The target is the acyl carrier protein from Streptosporangiaceae.

Target sequence: MLRERLAELVSKASGGDLAAADVLAADCSLPALGLNSLAYLRLIDMVETEFGCDVDLDGGYLDTLDGLAGHIAAHTGEDGDGEHSGGQRR

Starting binder sequence: SRAAVELFARSLPRVAGMLRRRAERSGDRRLLAVYRQVHAIAVRFARTGSADEVREFVRVSRKVRSPRLRQLLVGFGQDILAQMAQ

Folding the sequences together gives this model.
Amino acid sequence: MLRERLAELVSKASGGDLAAADVLAADCSLPALGLNSLAYLRLIDMVETEFGCDVDLDGGYLDTLDGLAGHIAAHTGEDGDGEHSGGQRR
Amino acid sequence: SRAAVELFARSLPRVAGMLRRRAERSGDRRLLAVYRQVHAIAVRFARTGSADEVREFVRVSRKVRSPRLRQLLVGFGQDILAQMAQ
């Protein structure tokens, strides 16, 4: 869910040049996907606005979708990842 | 090109806002000074559309100490200048 939302934000930040599905499938850095400087600045602004989390550009985690997702989860209290602990037993 | 001018004019105020938040969070007086210069550039560019303001933005951006942020800001300004020259 968070990874998918972030991929949508990356796509929007790129002006639609990157499809969210391609971002989700990628194993490379966001700059290597072709995210230009403005798109990256837009992405940072969107993440800070939507999640209310402080983004430290020098932290190194902004290079990848998974690094960014991990940072957001740690700072927003979304660390209750969706393991289905409430599975039915009867 | 006109598209590059419109893009810079629309985008720079949001970049300035991000710089302000970061300067306030860190207490970094140098970054706050950069924000103020970028904000002034944004105001003048909205009126003039002049490439001189984009060149000034690149110059001011080089004062940013964070290597990653400096690279993004300089790259943004250089991309705009390249597009305006086409």

All structures here were computed, and the changes in binding are predictions that no experiment has checked.

## Round 1: L7Q + R25Y

In the binder's first helix, L7 lay against target L38, and R25 formed a salt bridge with target D54. With L7Q + R25Y the modelled interaction was about the same, so the starting sequence remained the working design. Q7 still met L38, and Y25 rested on D54 without the charge pairing, which suggests that this bridge was dispensable.

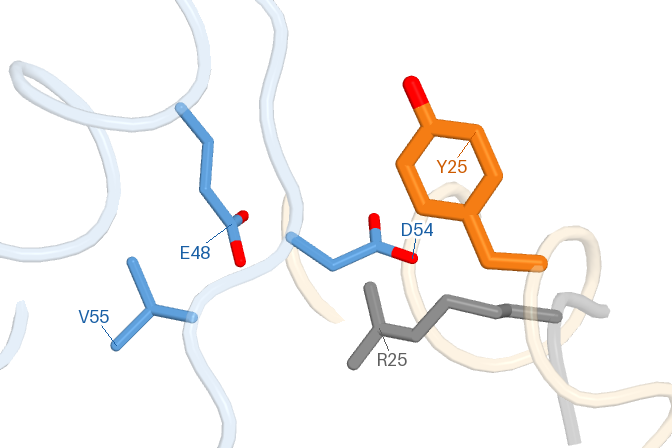
R25Y beside target E48, D54 and V55, with the old side chain gray, the new one orange and target residues blue. Only one of the repeated predictions is pictured each time, with dashes for its possible hydrogen bonds; the text goes by what most predictions agree on, which may be fewer bonds.

## Round 2: R21H + L72Q

Binder R21 paired with target D45 and E48, while L72, in helix 4, nestled against target S37, Y40 and L41. R21H + L72Q made the modelled interaction far weaker. The variant could not be placed reliably on the target. A polar amide probably suited the greasy surface of Y40 and L41 poorly, though neither substitution was tested alone.

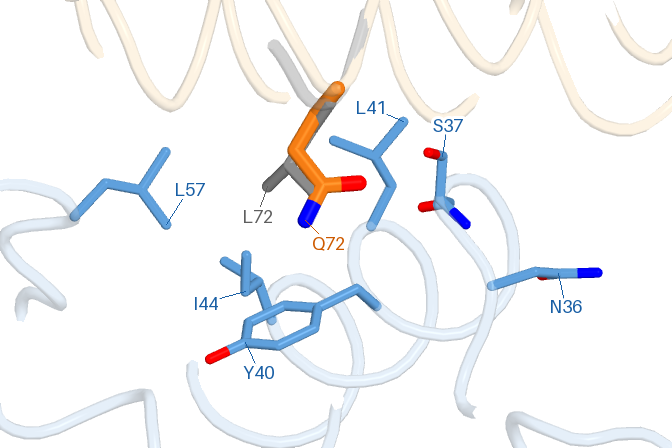
L72Q, overlaid on the earlier design's pose, near target S37, Y40 and L41.

## Round 3: S26R

S26, in binder helix 1, had no lasting contact with the target. The modelled interaction got stronger with S26R, and this variant became the working design. R26 only grazed target D54 and V55, while binder M18 gained contact with target D45 and binder R25 eased off D54. A long, positive side chain plausibly suited this acidic loop, although such light contacts explain the gain only partly.

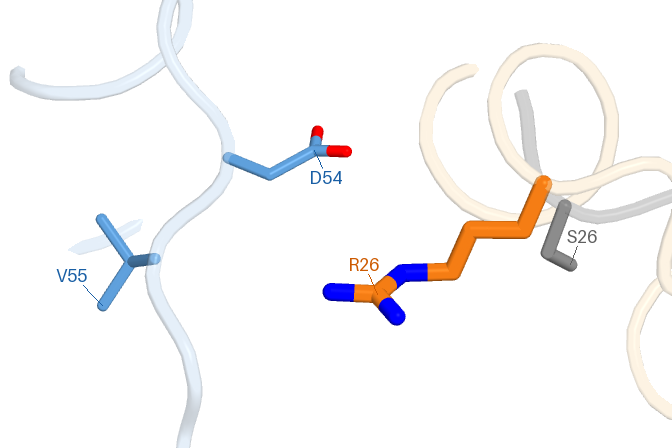
S26R near target D54 and V55, with the old binder overlaid on the new pose.

## Round 4: R21E

R21E reversed the charge of a binder residue that now bridged to target D45. The modelled interaction held roughly steady, and the substitution was not kept. E21 sat close to D45, where like charges should repel. The contacts do not explain this tolerance, but the original bridge apparently contributed little.

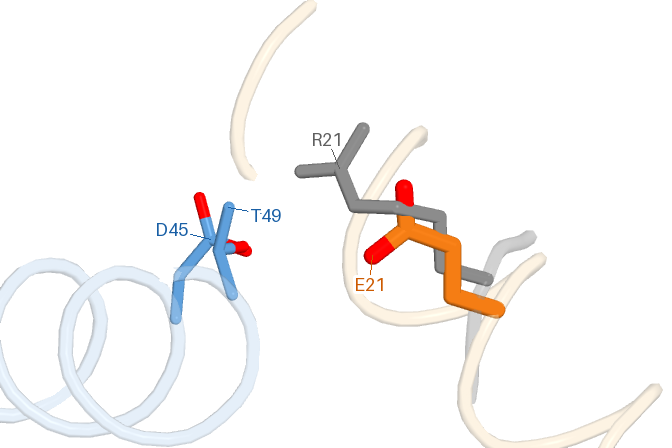
R21E beside target D45 and T49.

## Round 5: R21D + R25K + G75Y + F76L

Binder R21 paired with target D45, R25 brushed E48 and D54, G75 skimmed S37, and F76 covered L38 and L41. Together, these substitutions left the modelled interaction much weaker. D21 and K25 made no stable contacts, Y75 still only skimmed S37, and L76 reached L38 alone. Binder L73 also lost target L41, although new contacts appeared elsewhere. Poorer coverage of L41 is a plausible cause, but it cannot be separated from the other changes.

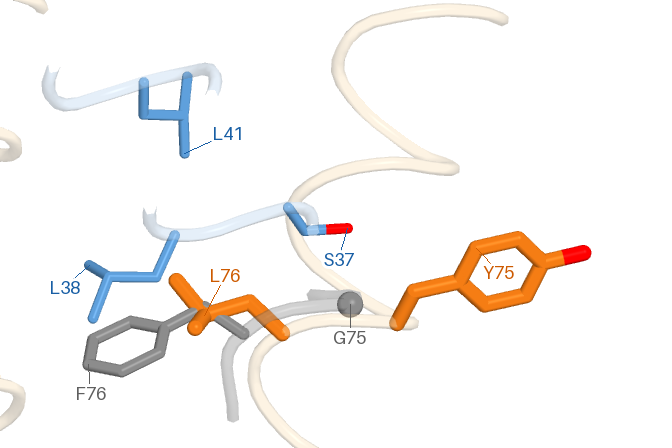
F76L and G75Y near target S37, L38 and L41.

## Round 6: R22D + R25N + R68L + F76K

Binder R22 engaged target E48, L57 and the V55 backbone, and R25 lay lightly against E48 and D54. In helix 4, R68 met target L57 and D63, and F76 covered L38 and L41. The modelled interaction weakened sharply when all four were replaced, and no dependable binding arrangement emerged. Stripping positive charge from beside acidic residues while putting lysine against leucines probably spoiled both the polar and the nonpolar match.

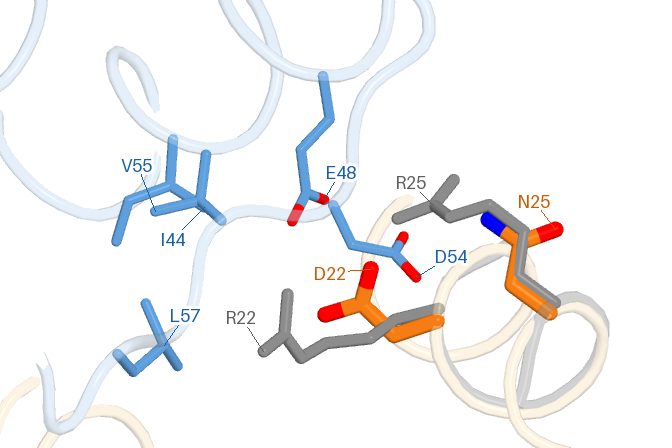
R22D and R25N, superimposed on the earlier pose, near target E48, D54, V55 and L57.

## Round 7: S11D + R22K

Binder S11 touched target L38. R22 bridged to target E48, hydrogen-bonded to the V55 backbone and leaned on L57. S11D + R22K strengthened the modelled interaction, and both entered the working design.

D11 kept the L38 contact and added a salt bridge to target R42. K22 gave up L57 but paired with D54 as well as E48, still bonding to V55. Binder R26 also gained a hydrogen bond to the V55 backbone, and binder R68 a backbone hydrogen bond to target D58. Better charge matching likely helped, though this round could not divide the credit.

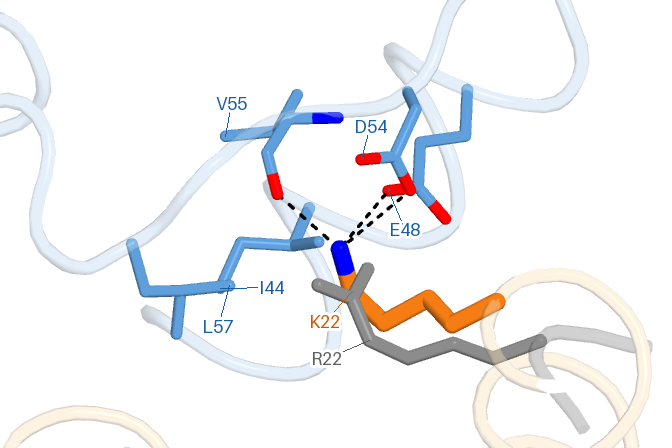
R22K among target I44, E48, D54, V55 and L57.

## Round 8: D11E + R14K + K22R + Q71E

Binder D11 met target L38 and R42, and K22 linked E48, D54 and V55. R14 and Q71 only brushed target D45 and S37, respectively. This combination gave a weaker modelled interaction. E11 preserved its contacts, but K14 and E71 had no steady partners, and R22 traded D54 for L57. Binder V15 and M18 lost target L41 and I44, respectively. Helix 1 may have sat less snugly, even though its R25 picked up a bridge to D54.

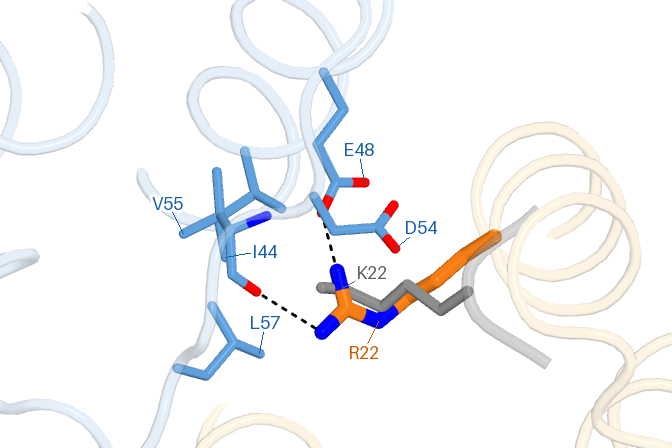
K22R near target E48, D54, V55 and L57.

## Round 9: R26E + R68E + L69V + F76I

Binder R26 now held target D54 and the V55 backbone, R68 engaged L57, D58 and D63, L69 touched L57, and F76 covered L38 and L41. The modelled interaction became far weaker with these substitutions. E26 disengaged, and E68 sat beside the like-charged D58. V69 and I76 retained their nonpolar partners, although binder L72 lost target Y40 and L73 lost L41. The charge reversals facing acidic residues are likely contributors, but neither was isolated.

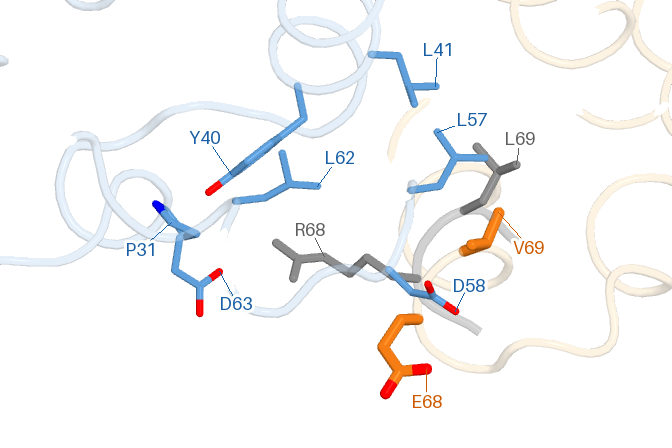
R68E and L69V near target L57, D58, L62 and D63.

## Round 10: R21A + L72K

Binder R21 bridged to target D45 and E48, and L72 sat against S37, Y40 and L41. R21A + L72K greatly weakened the modelled interaction, leaving the binder's placement uncertain. Since position 21 had earlier tolerated even a charge reversal, suspicion falls on position 72, where burying a charged lysine would be costly.

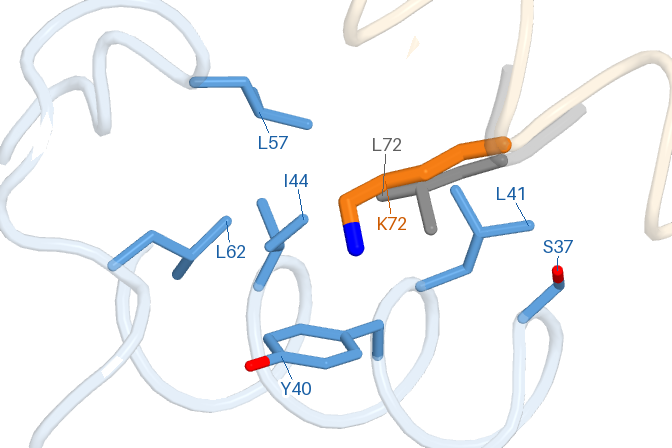
L72K, overlaid on the earlier pose, among target S37, Y40, L41, I44, L57 and L62.

## Round 11: M18S + S66R

Binder M18 lay across target I44 and D45, and the binder loop residue S66 hydrogen-bonded to target D58. A much weaker modelled interaction followed M18S + S66R, with no trustworthy bound arrangement. Serine may have left a gap over I44, or arginine may have been too bulky for the loop site despite its suitable charge.

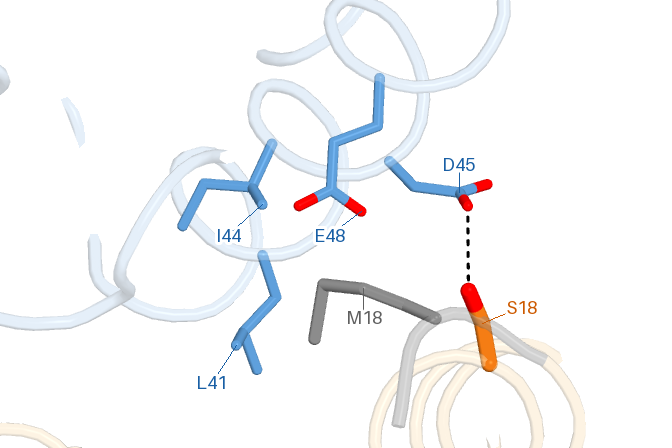
M18S beside target L41, I44, D45 and E48.

## Round 12: A46R

A46, in binder helix 2, had no regular partner on the target. A46R left the modelled interaction essentially unchanged, and the working design stayed as it was. R46 found no partner either, as expected for a position away from the interface.

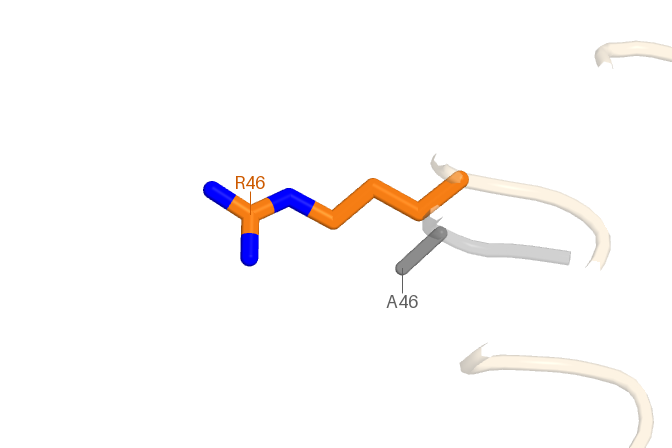
A46R, with no target residue near enough to be drawn.

## Round 13: R25K

Binder R25 donated a hydrogen bond to the backbone of target C53. With R25K, the modelled interaction was about as strong as before, and the substitution was not adopted. K25 rested against target D54 instead. As in round 1, this position seemed able to exchange contacts at little cost.

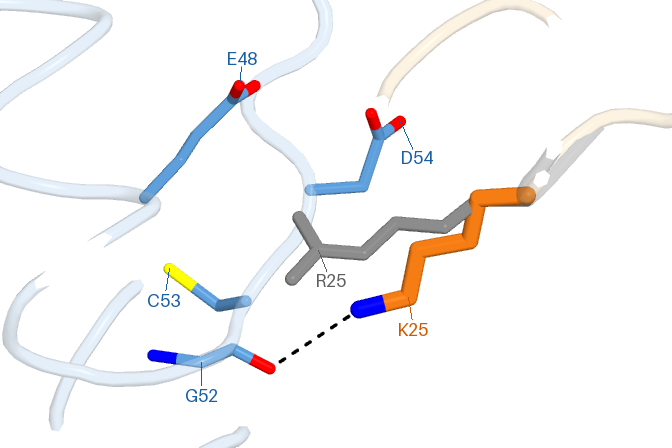
R25K near target E48, G52, C53 and D54.

## Round 14: D11S + K22R + E24L + R26S

Binder D11 paired with target R42, K22 with E48 and D54, and R26 with D54, while E24 had no steady contact. Replacing them weakened the modelled interaction. S11 lost the R42 bridge, R22 lost D54, and neither L24 nor S26 engaged the target. The missing charge pairs probably mattered, perhaps partly offset by new bridges from binder R14 to target D45 and from binder R25 to D54.

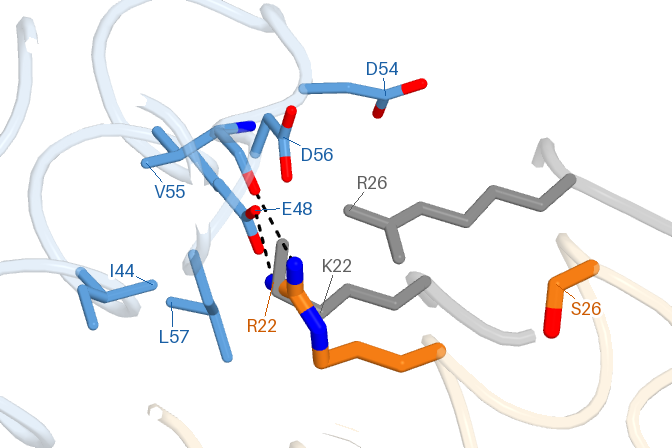
K22R and R26S near target E48, D54, V55 and L57.

## Round 15: R10W + R25V + P67R + L69D

Binder R10 sat near the like-charged target R42, R25 bonded to the C53 backbone, P67 grazed D58, and L69 pressed on L57. The modelled interaction was far weaker after these substitutions, and the complex could not be predicted with confidence. Aspartate facing the nonpolar L57 is a reasonable suspect, although the other changes, including loss of proline at the start of helix 4, may have contributed.

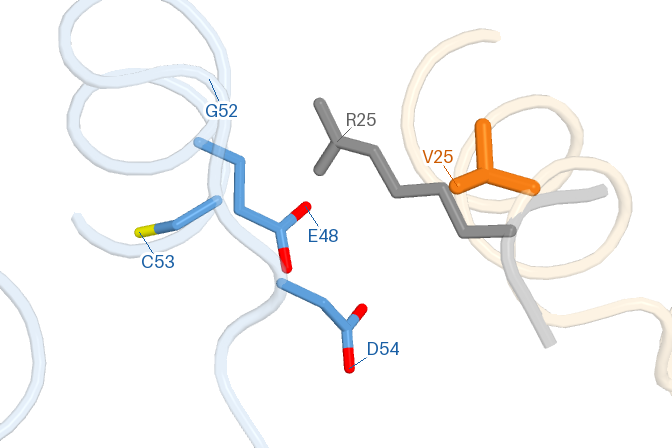
R25V, superimposed on the earlier pose, near target E48, G52, C53 and D54.

## Round 16: K22R

Binder K22 bridged target E48 and D54 and bonded to the V55 backbone. K22R alone made the modelled interaction weaker. R22 kept E48 and V55 but exchanged D54 for L57. Binder R25 lost its bond to target C53, while M18 regained target L41. With charge unchanged, the preference probably reflects shape: lysine's compact amino group may fit between the acids better than arginine's broad, flat tip.

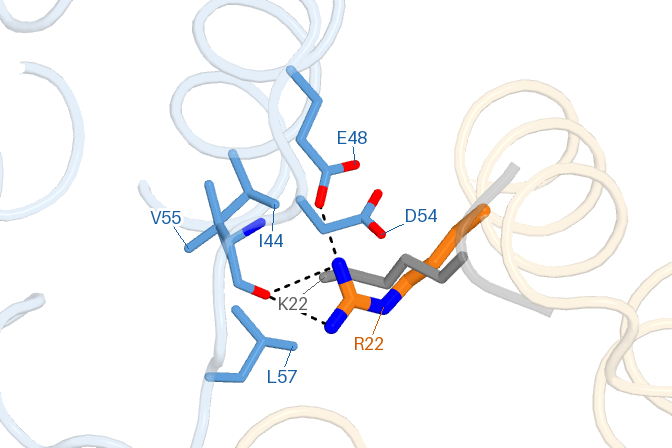
K22R among target I44, E48, D54, V55 and L57.

## Round 17: R26S

Binder R26 formed a salt bridge with target D54 and a hydrogen bond with the V55 backbone. Returning it to serine made the modelled interaction far weaker. S26 held neither contact, and binder R68 lost its hold on target L57 and D58. A new bridge from binder R25 to D54 evidently did not compensate, suggesting that R26 anchored the binder along this loop. The same substitution accompanied a smaller loss in round 14, so its cost seems to depend on the surrounding residues.

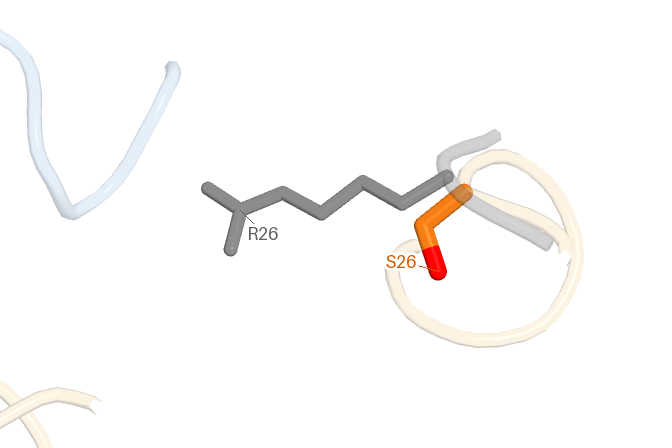
R26S, with the old binder overlaid on the new pose and no target residue near enough to be drawn.

## Round 18: R14K + V15I + A46R + S66N

Binder R14 brushed target D45, V15 touched L41, A46 had no partner, and S66 hydrogen-bonded to D58. The modelled interaction grew stronger, and all four substitutions joined the working design. Each position kept the same contacts, or lack of them, while binder R68 lost its backbone bond to D58, so the contacts offer no clear explanation. The larger isoleucine may have filled space over L41, or asparagine may have reached D58 more comfortably. A46R alone had made no appreciable difference.

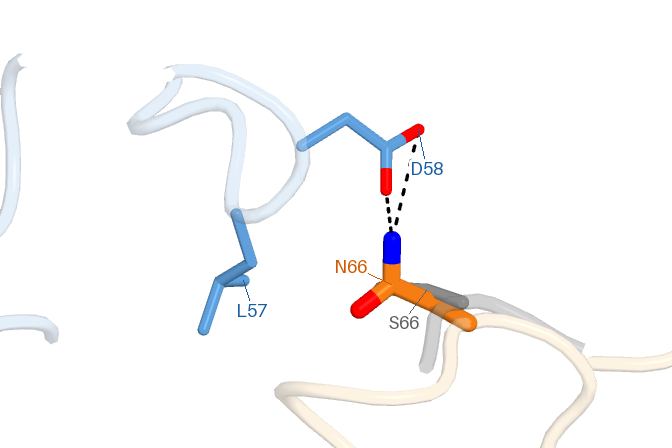
S66N beside target L57 and D58.

## Round 19: D11Q + I15V + K22R + N66S

Binder D11 paired with target R42, I15 rested on L41, K22 bridged E48 and D54, and N66 bonded to D58. These substitutions produced a weaker modelled interaction and were not kept. Q11 lost the R42 bridge, R22 again swapped D54 for L57, and V15 and S66 made only glancing contacts. K22R had been unfavorable alone and probably accounted for some of the loss.

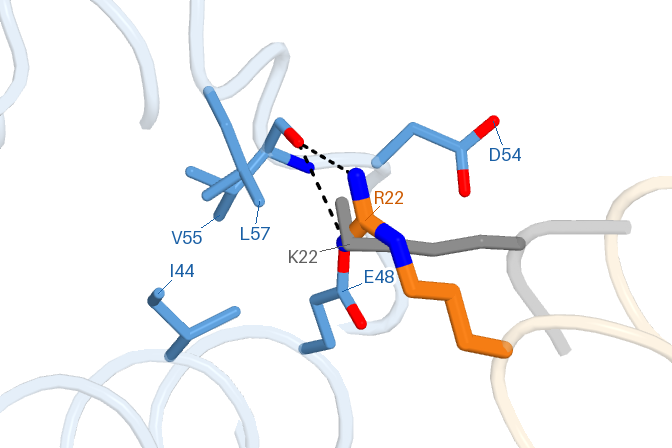
K22R beside target E48, D54, V55 and L57.

## What the predictions favor

The best design came from round 18 and carried S11D + R14K + V15I + R22K + S26R + A46R + S66N. Its modelled interaction was far stronger than that of the starting binder, and its interface was predicted with confidence.

Final binder sequence: SRAAVELFARDLPKIAGMLRRKAERRGDRRLLAVYRQVHAIAVRFRRTGSADEVREFVRVSRKVRNPRLRQLLVGFGQDILAQMAQ

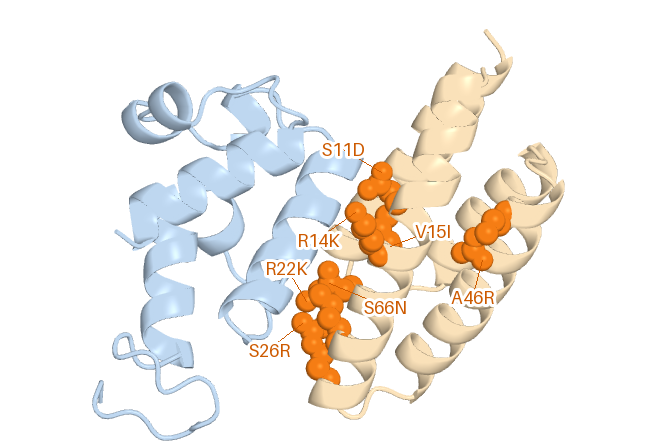
The final complex, with the target pale blue, the binder pale orange and side chains that differ from the start as orange spheres.

The predictions favor a nonpolar surface over target L38, Y40, L41, I44 and L57, supplied by binder I15, M18, L69, L72, L73 and F76. Every variant with a polar or charged residue at 18, 69, 72 or 76 had a far weaker modelled interaction, although each carried other substitutions too.

Around that core, they favor positive side chains that reach the target's acids. The clearest evidence supports lysine at binder position 22, spanning target E48 and D54, and arginine at 26, meeting D54 and the V55 backbone. Combined substitutions also point to binder R68 facing target D63, an acid at 11 facing target R42, and a small hydrogen-bonding residue at 66 facing target D58. Binder positions 7, 21, 25 and 46 appeared more forgiving.

The predictions argue against acids at binder positions 22, 26 and 68, against shortening R26 to serine, and against polar groups in the core. They also caution against treating lysine and arginine as interchangeable: that swap made little difference at position 25 but plainly changed the modelled interaction at 22.